# Minibinder design review: ADP-ribosylation factor-like protein 4C

The target is human ADP-ribosylation factor-like protein 4C.

Target sequence: GNISSNISAFQSLHIVMLGLDSAGKTTVLYRLKFNEFVNTVPTIGFNTEKIKLSNGTAKGISCHFWDVGGQEKLRPLWKSYSRCTDGIIYVVDSVDVDRLEEAKTELHKVTKFAENQGTPLLVIANKQDLPKSLPVAEIEKQLALHELIPATTYHVQPACAIIGEGLTEGMDKLYEMILKRRKSLKQKKKR

Starting binder sequence: MLEKLKKLLEELKDAASKIDKMSDEEKVETSDKYLKEVSEAFKDDEDYMDIVNPLIKFNKEAKNKYKKKVVKGMILLVDIKIDRIKEELQ

This is the structural model for those sequences.
Amino acid sequence: GNISSNISAFQSLHIVMLGLDSAGKTTVLYRLKFNEFVNTVPTIGFNTEKIKLSNGTAKGISCHFWDVGGQEKLRPLWKSYSRCTDGIIYVVDSVDVDRLEEAKTELHKVTKFAENQGTPLLVIANKQDLPKSLPVAEIEKQLALHELIPATTYHVQPACAIIGEGLTEGMDKLYEMILKRRKSLKQKKKR
Amino acid sequence: MLEKLKKLLEELKDAASKIDKMSDEEKVETSDKYLKEVSEAFKDDEDYMDIVNPLIKFNKEAKNKYKKKVVKGMILLVDIKIDRIKEELQ
């Protein structure tokens, strides 16, 4: 029917979720899926989920998520799993300042791959409920996100995955960036 | 190609629904079978093969209880490809 016109024009989003171990990546995934906190275990390889977004301006959009393990031995897989994606979600622990340089290094590796050029990036600054969390502006500075422009558009979203705060807003921004990029790519294709 | 992928997707979903009740040997046979079929379906698509190849490696190295993850990964890839073909036909 006609209700599917927006969905059929896009069908679904393919999203990869990346981030260092312990950043809360899998908690974000299952919060989006179940709208509740689910205790998680360390990721073995990856988790995959098909989730129909239930809130925000992106409500009703189906997303295919690859939640790829964040431990050092699994990071070489990030390049492969980010192929063919509409968007990248990068989850960062806002309190674990000692690992921000490591998080920066891995993020820049992923976004610099030729096949990932131009893929919209949502940075989730997680654990903002904690008193020692860094503000978004400082997370943006320490991750050197300004260096990604103009090749990579990005948004930094403060969040607390445990209670779901910030996730709807983040997904709305990611969806907006993905749509903008698809319009740009279609214009180039017509040339 | 679309009808071939739709049939493959139905088979993968059926396998996923049954895999928890399979023996270890059946799990291995199932994941190996479908990885071969998925690899053949995507053999000319470099972007998708870059995702399939890590799934093959994970399948080879992972304990049998994680073969369901491999099947679910294949479902996701095939489902996405079907969606992209439908978008191109519009």
């Amino acid at each position: 029917g006609n209700i599917s016109s927006n969905i059929s024009a896009f069908q679904s989003l393919h999203i990869v979720m990346l981030g260092l171990d312990s950043a809360g990546k899998t908690t974000v995934l299952y919060r989006l899926k179940f709208n509740e906190f689910v205790n998680t275990v360390p990721t073995i390889g990856f988790n995959t989920e098909k989730i129909k977004l239930s809130n925000g301006t992106a409500k009703g959009i189906s997303c295919h998520f690859w939640d790829v393990g964040g431990q050092e031995k699994l990071r070489p897989l990030w390049k492969s799993y980010s192929r063919c994606t509409d968007g990248i979600i990068y989850v960062v622990d806002s309190v674990d300042v000692d690992r921000l340089e490591e998080a920066k290094t891995e993020l820049h590796k992923v976004t610099k791959f030729a096949e990932n050029q131009g893929t919209p990036l949502l940075v989730i600054a997680n654990k903002q409920d904690l008193p020692k969390s860094l503000p978004v502006a400082e997370i943006e500075k320490q991750l050197a996100l300004h260096e990604l422009i103009p090749a990579t558009t990005y948004h930094v979203q403060p969040a607390c995955a445990i209670i779901g705060e910030g996730l709807t807003e983040g997904m709305d921004k990611l969806y907006e960036m993905i749509l903008k990029r698809r319009k740009s790519l279609k214009q180039k294709k017509k040339r | 190609m679309l009808e071939k992928l739709k049939k493959l997707l139905e088979e993968l979903k059926d396998a996923a629904s049954k895999i928890d009740k399979m023996s270890d040997e059946e799990k291995v046979e199932t994941s190996d079978k479908y990885l071969k079929e998925v690899s053949e379906a995507f053999k000319d698509d470099e972007d998708y093969m870059d995702i399939v190849n890590p799934l093959i490696k994970f399948n080879k190295e992972a304990k049998n209880k994680y073969k369901k993850k491999v099947v679910k990964g294949m479902i996701l890839l095939v489902d996405i490809k079907i969606d992209r073909i439908k978008e191109e036909l519009q």

All structures here are computer models, and every effect on binding is predicted from them rather than measured.

## The binder's C-terminal end and the aromatic core

The binder with arginine 84 to threonine and glutamine 90 to asparagine is predicted to fall far short of the starting design, which remains the baseline. In that baseline, Arg84 on binder helix 4 hydrogen-bonds to the backbone of target Ser12 and forms a salt bridge with target Asp86, while binder Gln90 only grazes the target. Threonine is short and uncharged, so losing the arginine is the likelier cause, though the mutant cannot be placed reliably enough to read its contacts.

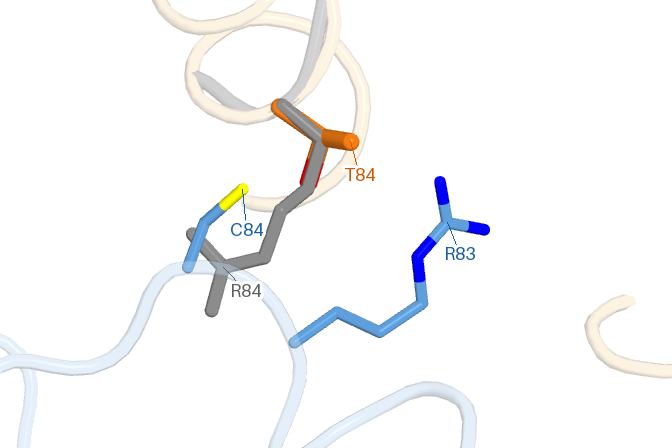
Arginine 84 to threonine near target Arg83 and Cys84, with the old binder laid onto the new pose, the old side chain gray, the new one orange and target residues blue. Dashes in these pictures mark polar contacts in a single prediction; the description keeps to bonds found in a majority of the models.

The next design combines leucine 55 to methionine with leucine 76 to methionine. It is predicted to bind about as strongly as the baseline and is not kept. Binder position 55 shifts from target Phe46 to Trp66, and position 76 adds target Thr48 to its contacts with His64 and Trp66. These similar hydrophobic side chains seem to rearrange the packing without improving it.

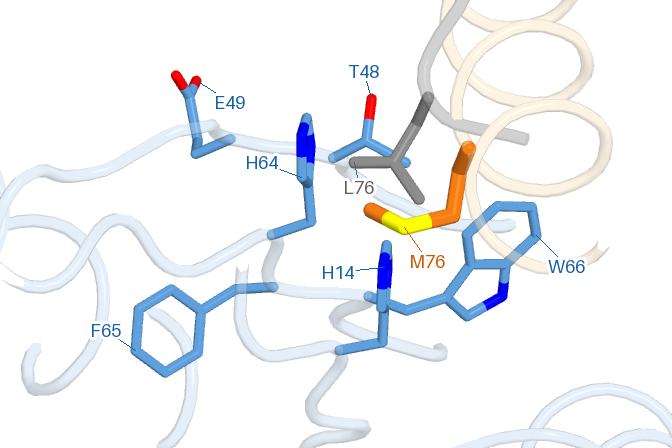
Leucine 76 to methionine, with target His14, Thr48, Glu49, His64, Phe65 and Trp66.

Phenylalanine 58 to leucine, together with glutamine 90 to aspartate, is strongly unfavorable for predicted binding, and both are dropped. Phe58 on binder helix 3 lies against target Ile44, Gly45 and Phe46. A flat ring plausibly covers the backbone exposed at that glycine better than leucine can. The model finds no dependable pose for the mutant, however, and the new charge at position 90 may contribute.

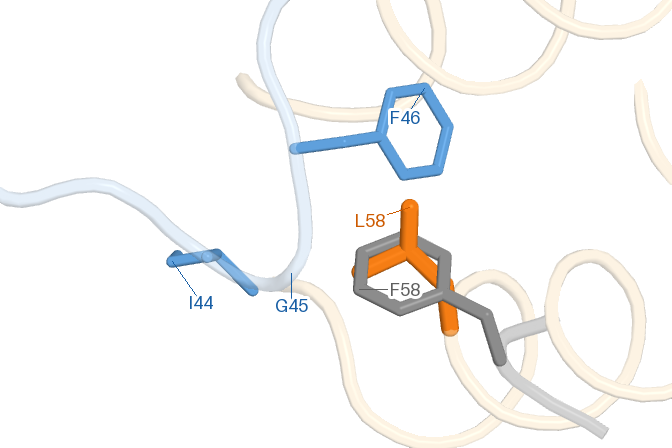
Phenylalanine 58 to leucine, with target Ile44, Gly45 and Phe46.

Here proline 54 to alanine and leucine 55 to isoleucine are examined. Predicted binding is greatly enhanced, and this design becomes the baseline. Binder Ala54 rests on target Tyr81 as the proline did, while position 55 trades target Phe46 for Trp66. Nearby, binder Asp50 now packs against target Ser80. Proline disrupts helical hydrogen bonding, so its removal may let helix 3 seat better. Methionine at position 55 also reaches Trp66 in a design with no gain, which points toward the alanine without isolating it.

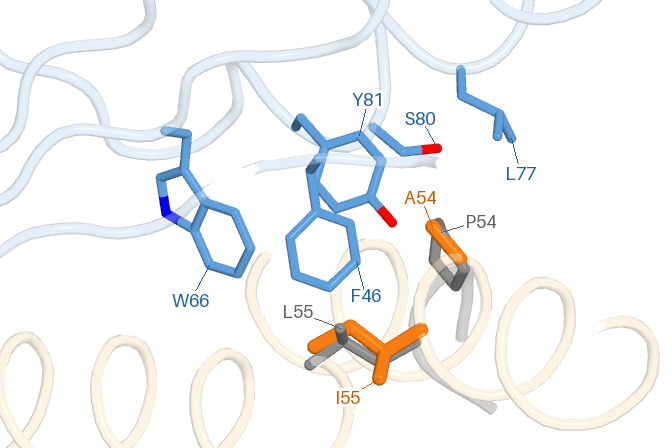
Proline 54 to alanine and leucine 55 to isoleucine, with target Phe46, Trp66, Leu77, Ser80 and Tyr81.

## The target's strands and adjoining loops

The binder with lysine 72 to serine and aspartate 79 to lysine roughly matches the baseline in predicted binding and is set aside. Binder position 72 makes only glancing contact with either side chain. Binder Lys79 gives up the aspartate's salt bridge to target Lys50 and hydrogen bond to target His64, but still leans on that histidine. Those polar contacts appear dispensable here.

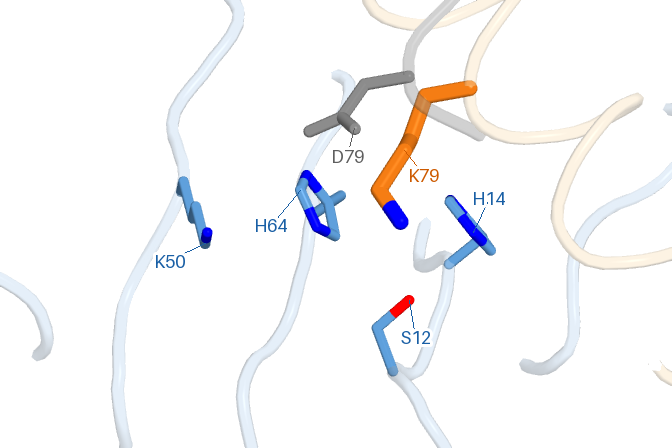
Aspartate 79 to lysine, with target Ser12, His14, Lys50 and His64.

Another design pairs leucine 76 to phenylalanine with arginine 84 to tyrosine. It is expected to bind more weakly, so the baseline stands. Binder Phe76 keeps target Thr48, His64 and Trp66 and adds Glu49 and Phe65. Binder Tyr84 hydrogen-bonds to target Asp86 but loses the salt bridge and the bond to target Ser12. That loss may outweigh the broader packing, or the ring at 76 may itself fit poorly.

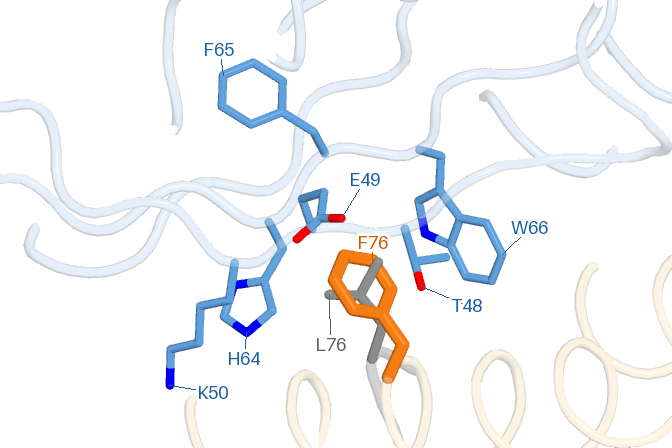
Leucine 76 to phenylalanine, with target Thr48, Glu49, Lys50, His64, Phe65 and Trp66.

Isoleucine 51 to leucine with isoleucine 80 to serine is about neutral for computed binding, and neither is retained. Binder Leu51 holds target Trp66 and Tyr81 but releases Arg83. Binder Ser80 replaces packing against target His14 and His64 with a hydrogen bond to His14, suggesting that these histidines can accept a small polar partner.

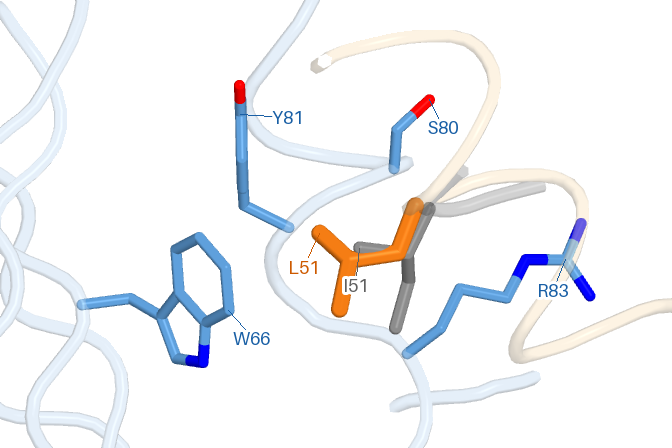
Isoleucine 51 to leucine, with target Trp66, Ser80, Tyr81 and Arg83.

With aspartate 47 to glutamine and phenylalanine 58 to tryptophan, predicted binding is diminished, and the baseline is unchanged. Binder Gln47 still touches target Arg83 and Cys84 but cannot form the salt bridge to Arg83. Binder Trp58 covers the same residues as phenylalanine, while binder Lys69 loses its hydrogen bond to the backbone of target Phe46. Either the lost charge or crowding by the larger ring could be responsible.

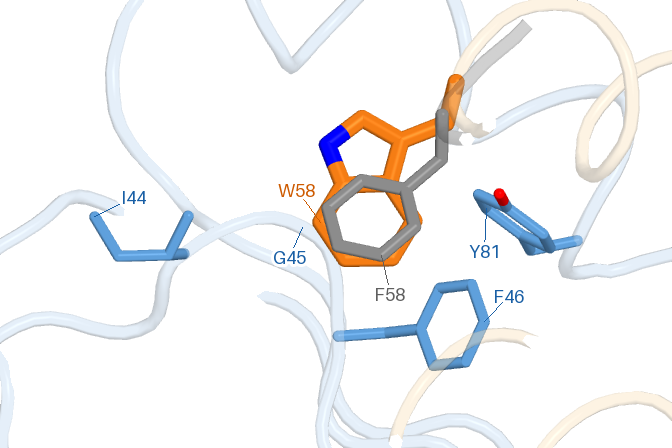
Phenylalanine 58 to tryptophan, with target Ile44, Gly45, Phe46 and Tyr81.

## The polar face of binder helix 4

The binder with aspartate 79 to tyrosine and lysine 86 to serine is predicted to underperform the baseline by a wide margin and is discarded. Before mutation, binder Asp79 engages target Lys50 and His64, and binder Lys86 lies along target Gln11. Afterward the docking is too uncertain to interpret. Since lysine is tolerated at 79, the ring's bulk or the shortening of residue 86 is a better guess than the lost negative charge.

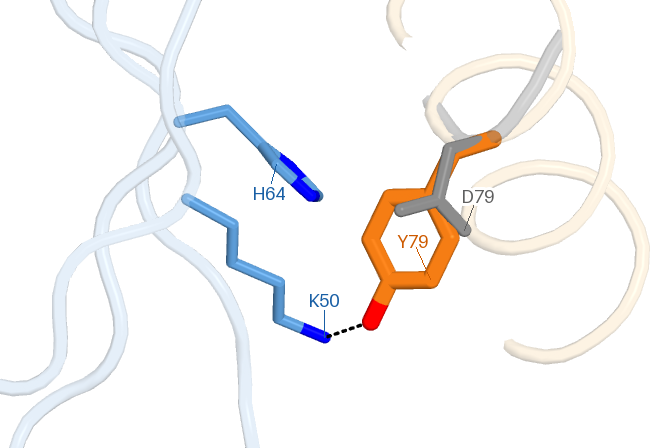
Aspartate 79 to tyrosine, with the old binder laid onto the new pose beside target Lys50 and His64.

Aspartate 83 to leucine and glutamate 87 to lysine are evaluated together. This binder is modelled as binding far more weakly, and neither mutation goes forward. Binder Asp83 normally hydrogen-bonds to target Ser12, while binder Glu87 bonds to the backbone of target Gln11 and pairs with target Arg182. No reliable pose emerges, but leucine's side chain cannot hydrogen-bond and lysine could repel the arginine, so this polar network probably comes apart.

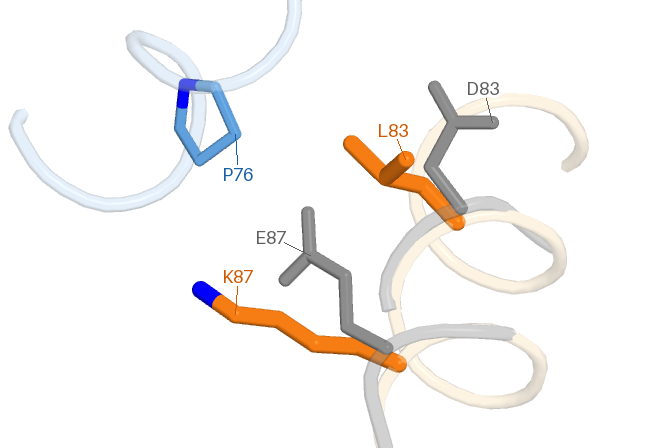
Aspartate 83 to leucine and glutamate 87 to lysine, with the old binder laid onto the new pose and target Pro76 drawn.

## Binder helix 3 near target Tyr81 and Arg83

Aspartate 47 to glutamate with glutamine 90 to threonine is predicted to be about neutral for binding and is not adopted. Binder Glu47 preserves the salt bridge to target Arg83, so either acid seems to reach. Binder Thr90 picks up target Phe10, while binder Asp50 loses its hold on target Ser80, and these changes may cancel.

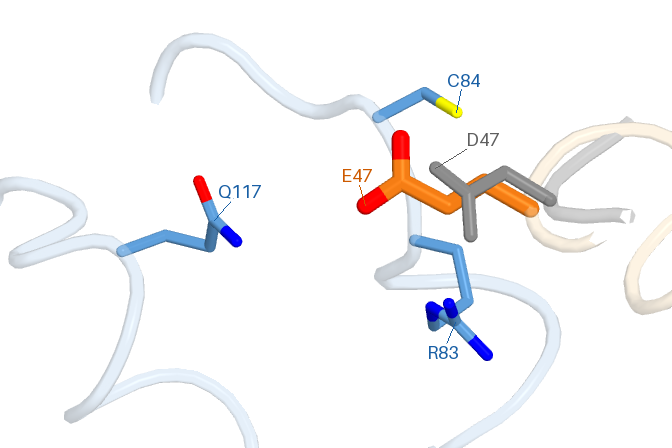
Aspartate 47 to glutamate, with target Arg83, Cys84 and Gln117.

Here the mutations are glutamate 11 to lysine and alanine 54 to glycine. Computed binding is diminished, and the baseline stays. Position 11 on binder helix 1 has no lasting target contact in either form. Binder Gly54 makes a backbone hydrogen bond to target Tyr81 in place of alanine's packing. Losing the methyl group and making the helix more flexible is a plausible explanation.

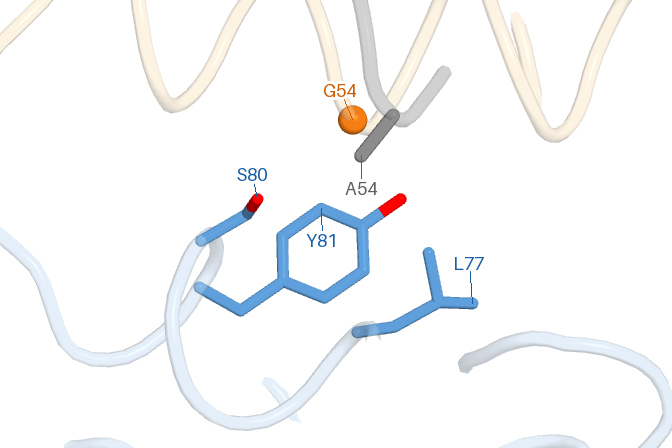
Alanine 54 to glycine, with target Leu77, Ser80 and Tyr81.

The binder with alanine 54 to methionine and arginine 84 to leucine falls far below the baseline in predicted binding and is not kept. Its placement on the target is unresolved. Methionine may be too large beside target Tyr81, and leucine cannot reproduce arginine's bonds to target Ser12 and Asp86. The earlier replacements of binder Arg84 also accompany losses, so this design says little about methionine alone.

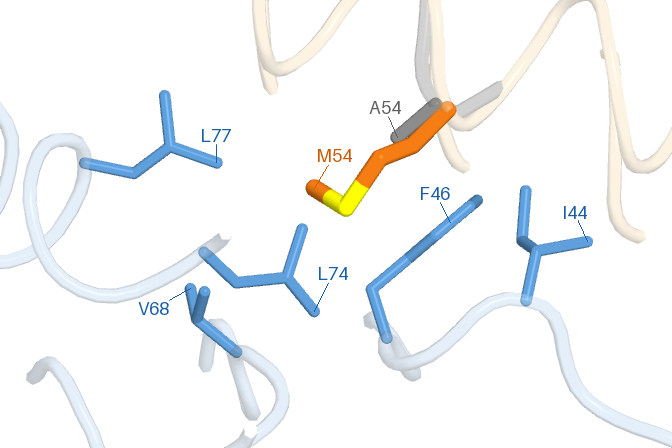
Alanine 54 to methionine, with the old binder laid onto the new pose near target Ile44, Phe46, Val68, Leu74 and Leu77.

The next design carries aspartate 47 to serine and leucine 76 to methionine. It is predicted to bind more strongly and becomes the baseline. Binder Ser47 exchanges the salt bridge for hydrogen bonds to both target Arg83 and Glu115, and a small neutral hydroxyl may suit a site with both charges nearby. Binder Met76 touches the same target residues as leucine: Thr48, His64 and Trp66. Serine therefore looks the likelier contributor, although it is not tested alone.

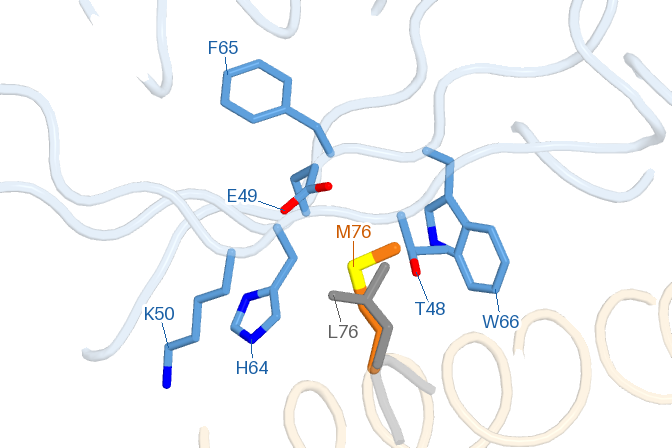
Leucine 76 to methionine, with target Thr48, Glu49, Lys50, His64, Phe65 and Trp66.

## The surface around target His64 and the binder's periphery

Tyrosine 48 to glutamate with methionine 76 to arginine is roughly neutral for predicted binding, leaving the baseline in place. Binder Glu48 loses tyrosine's contact with target Cys84, and binder Ser47 loses its hydrogen bonds. Binder Arg76 keeps methionine's packing and extends to target Glu49 and Lys50. Its long side chain may compensate for the losses on helix 3.

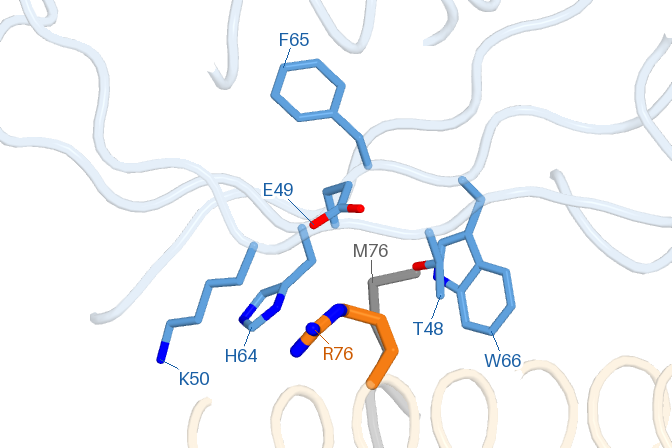
Methionine 76 to arginine, with target Thr48, Glu49, Lys50, His64, Phe65 and Trp66.

Here methionine 76 to leucine and isoleucine 80 to threonine are examined. Predicted binding is enhanced, and both enter the baseline. The restored binder Leu76 touches target Lys50 as well as Thr48, His64 and Trp66. Binder Thr80 keeps isoleucine's packing on target His14 and hydrogen-bonds to target His64, which loses its hydrogen bond to binder Asp79. Threonine offers both a methyl and a hydroxyl, which may suit the histidines better than isoleucine or serine, though the two mutations are not separated.

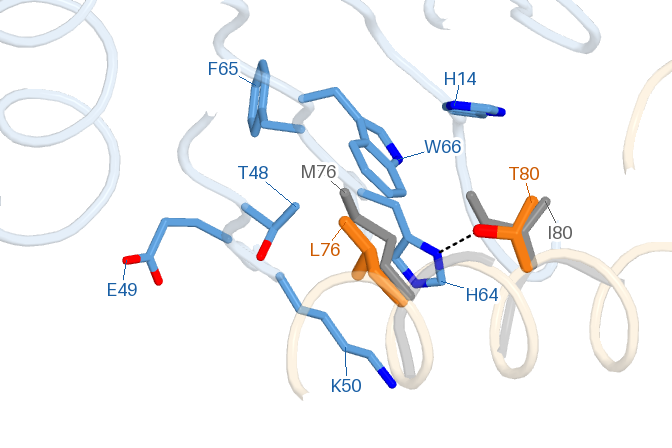
Methionine 76 to leucine and isoleucine 80 to threonine, with target residues including His14, Thr48, Lys50, His64 and Trp66.

The binder with alanine 16 to leucine and glutamate 88 to alanine is expected to bind about as well as the baseline, which is retained. Neither position contacts the target consistently, before or after. Shifts elsewhere, including a new salt bridge from binder Lys72 to target Glu49, bring no evident net benefit.

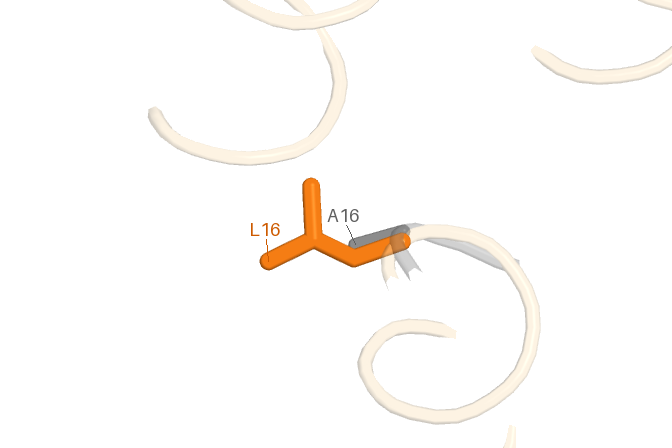
Alanine 16 to leucine, with no target residue close enough to draw.

Aspartate 50 to tyrosine and leucine 76 to asparagine are evaluated as a pair. This binder is predicted to bind about as strongly as the baseline and is not carried forward. Binder Tyr50 still lies against target Ser80 and Arg83 but loses the hydrogen bond and salt bridge. Binder Asn76 keeps most of leucine's packing and hydrogen-bonds to the backbone of target Phe65, perhaps offsetting that loss.

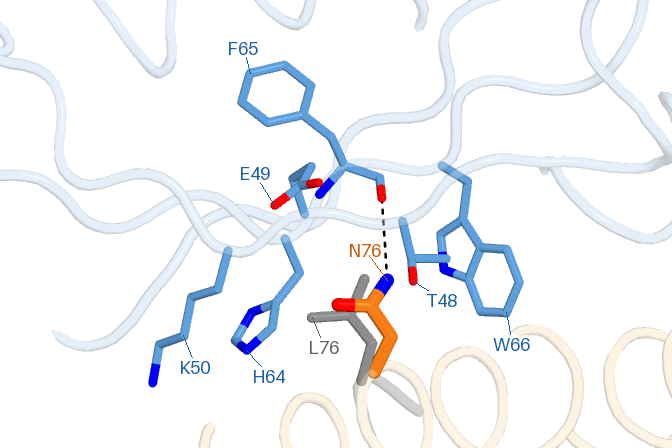
Leucine 76 to asparagine, with target Thr48, Glu49, Lys50, His64, Phe65 and Trp66.

## The whole interface

The best design overall carries aspartate 47 to serine, proline 54 to alanine, leucine 55 to isoleucine and isoleucine 80 to threonine. It is predicted to bind far better than the starting design, and its interface is modelled with confidence.

Final binder sequence: MLEKLKKLLEELKDAASKIDKMSDEEKVETSDKYLKEVSEAFKDDESYMDIVNAIIKFNKEAKNKYKKKVVKGMILLVDTKIDRIKEELQ

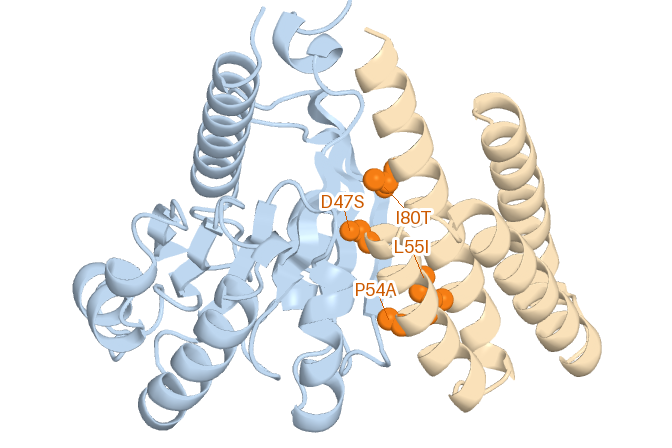
The final complex, with the target pale blue, the binder pale orange and side chains that differ from the start as orange spheres.

The predictions favor a hydrophobic center on binder helix 3: phenylalanine at 58 over target Ile44, Gly45 and Phe46, aliphatic side chains at 51 and 55 against target Tyr81 and Trp66, and a small, helix-friendly alanine at 54. The best design flanks this center with small hydroxyl side chains, Ser47 for target Arg83 and Glu115 and Thr80 for target His14 and His64. These preferences are inferred from paired mutations.

On binder helix 4, the predictions favor keeping Asp83, Arg84 and Glu87 as polar partners for target Gln11, Ser12 and Asp86. Binder Lys69 bonds to the backbone of target Ile44 and Phe46, but its importance is untested. Binder position 76 accepts varied chemistry, with leucine in the best design.

On the binder, the predictions argue against replacing Arg84, resizing Phe58, removing the acids at 83 and 87 together, or combining tyrosine at 79 with serine at 86. They also disfavor proline, glycine and possibly bulky side chains at 54.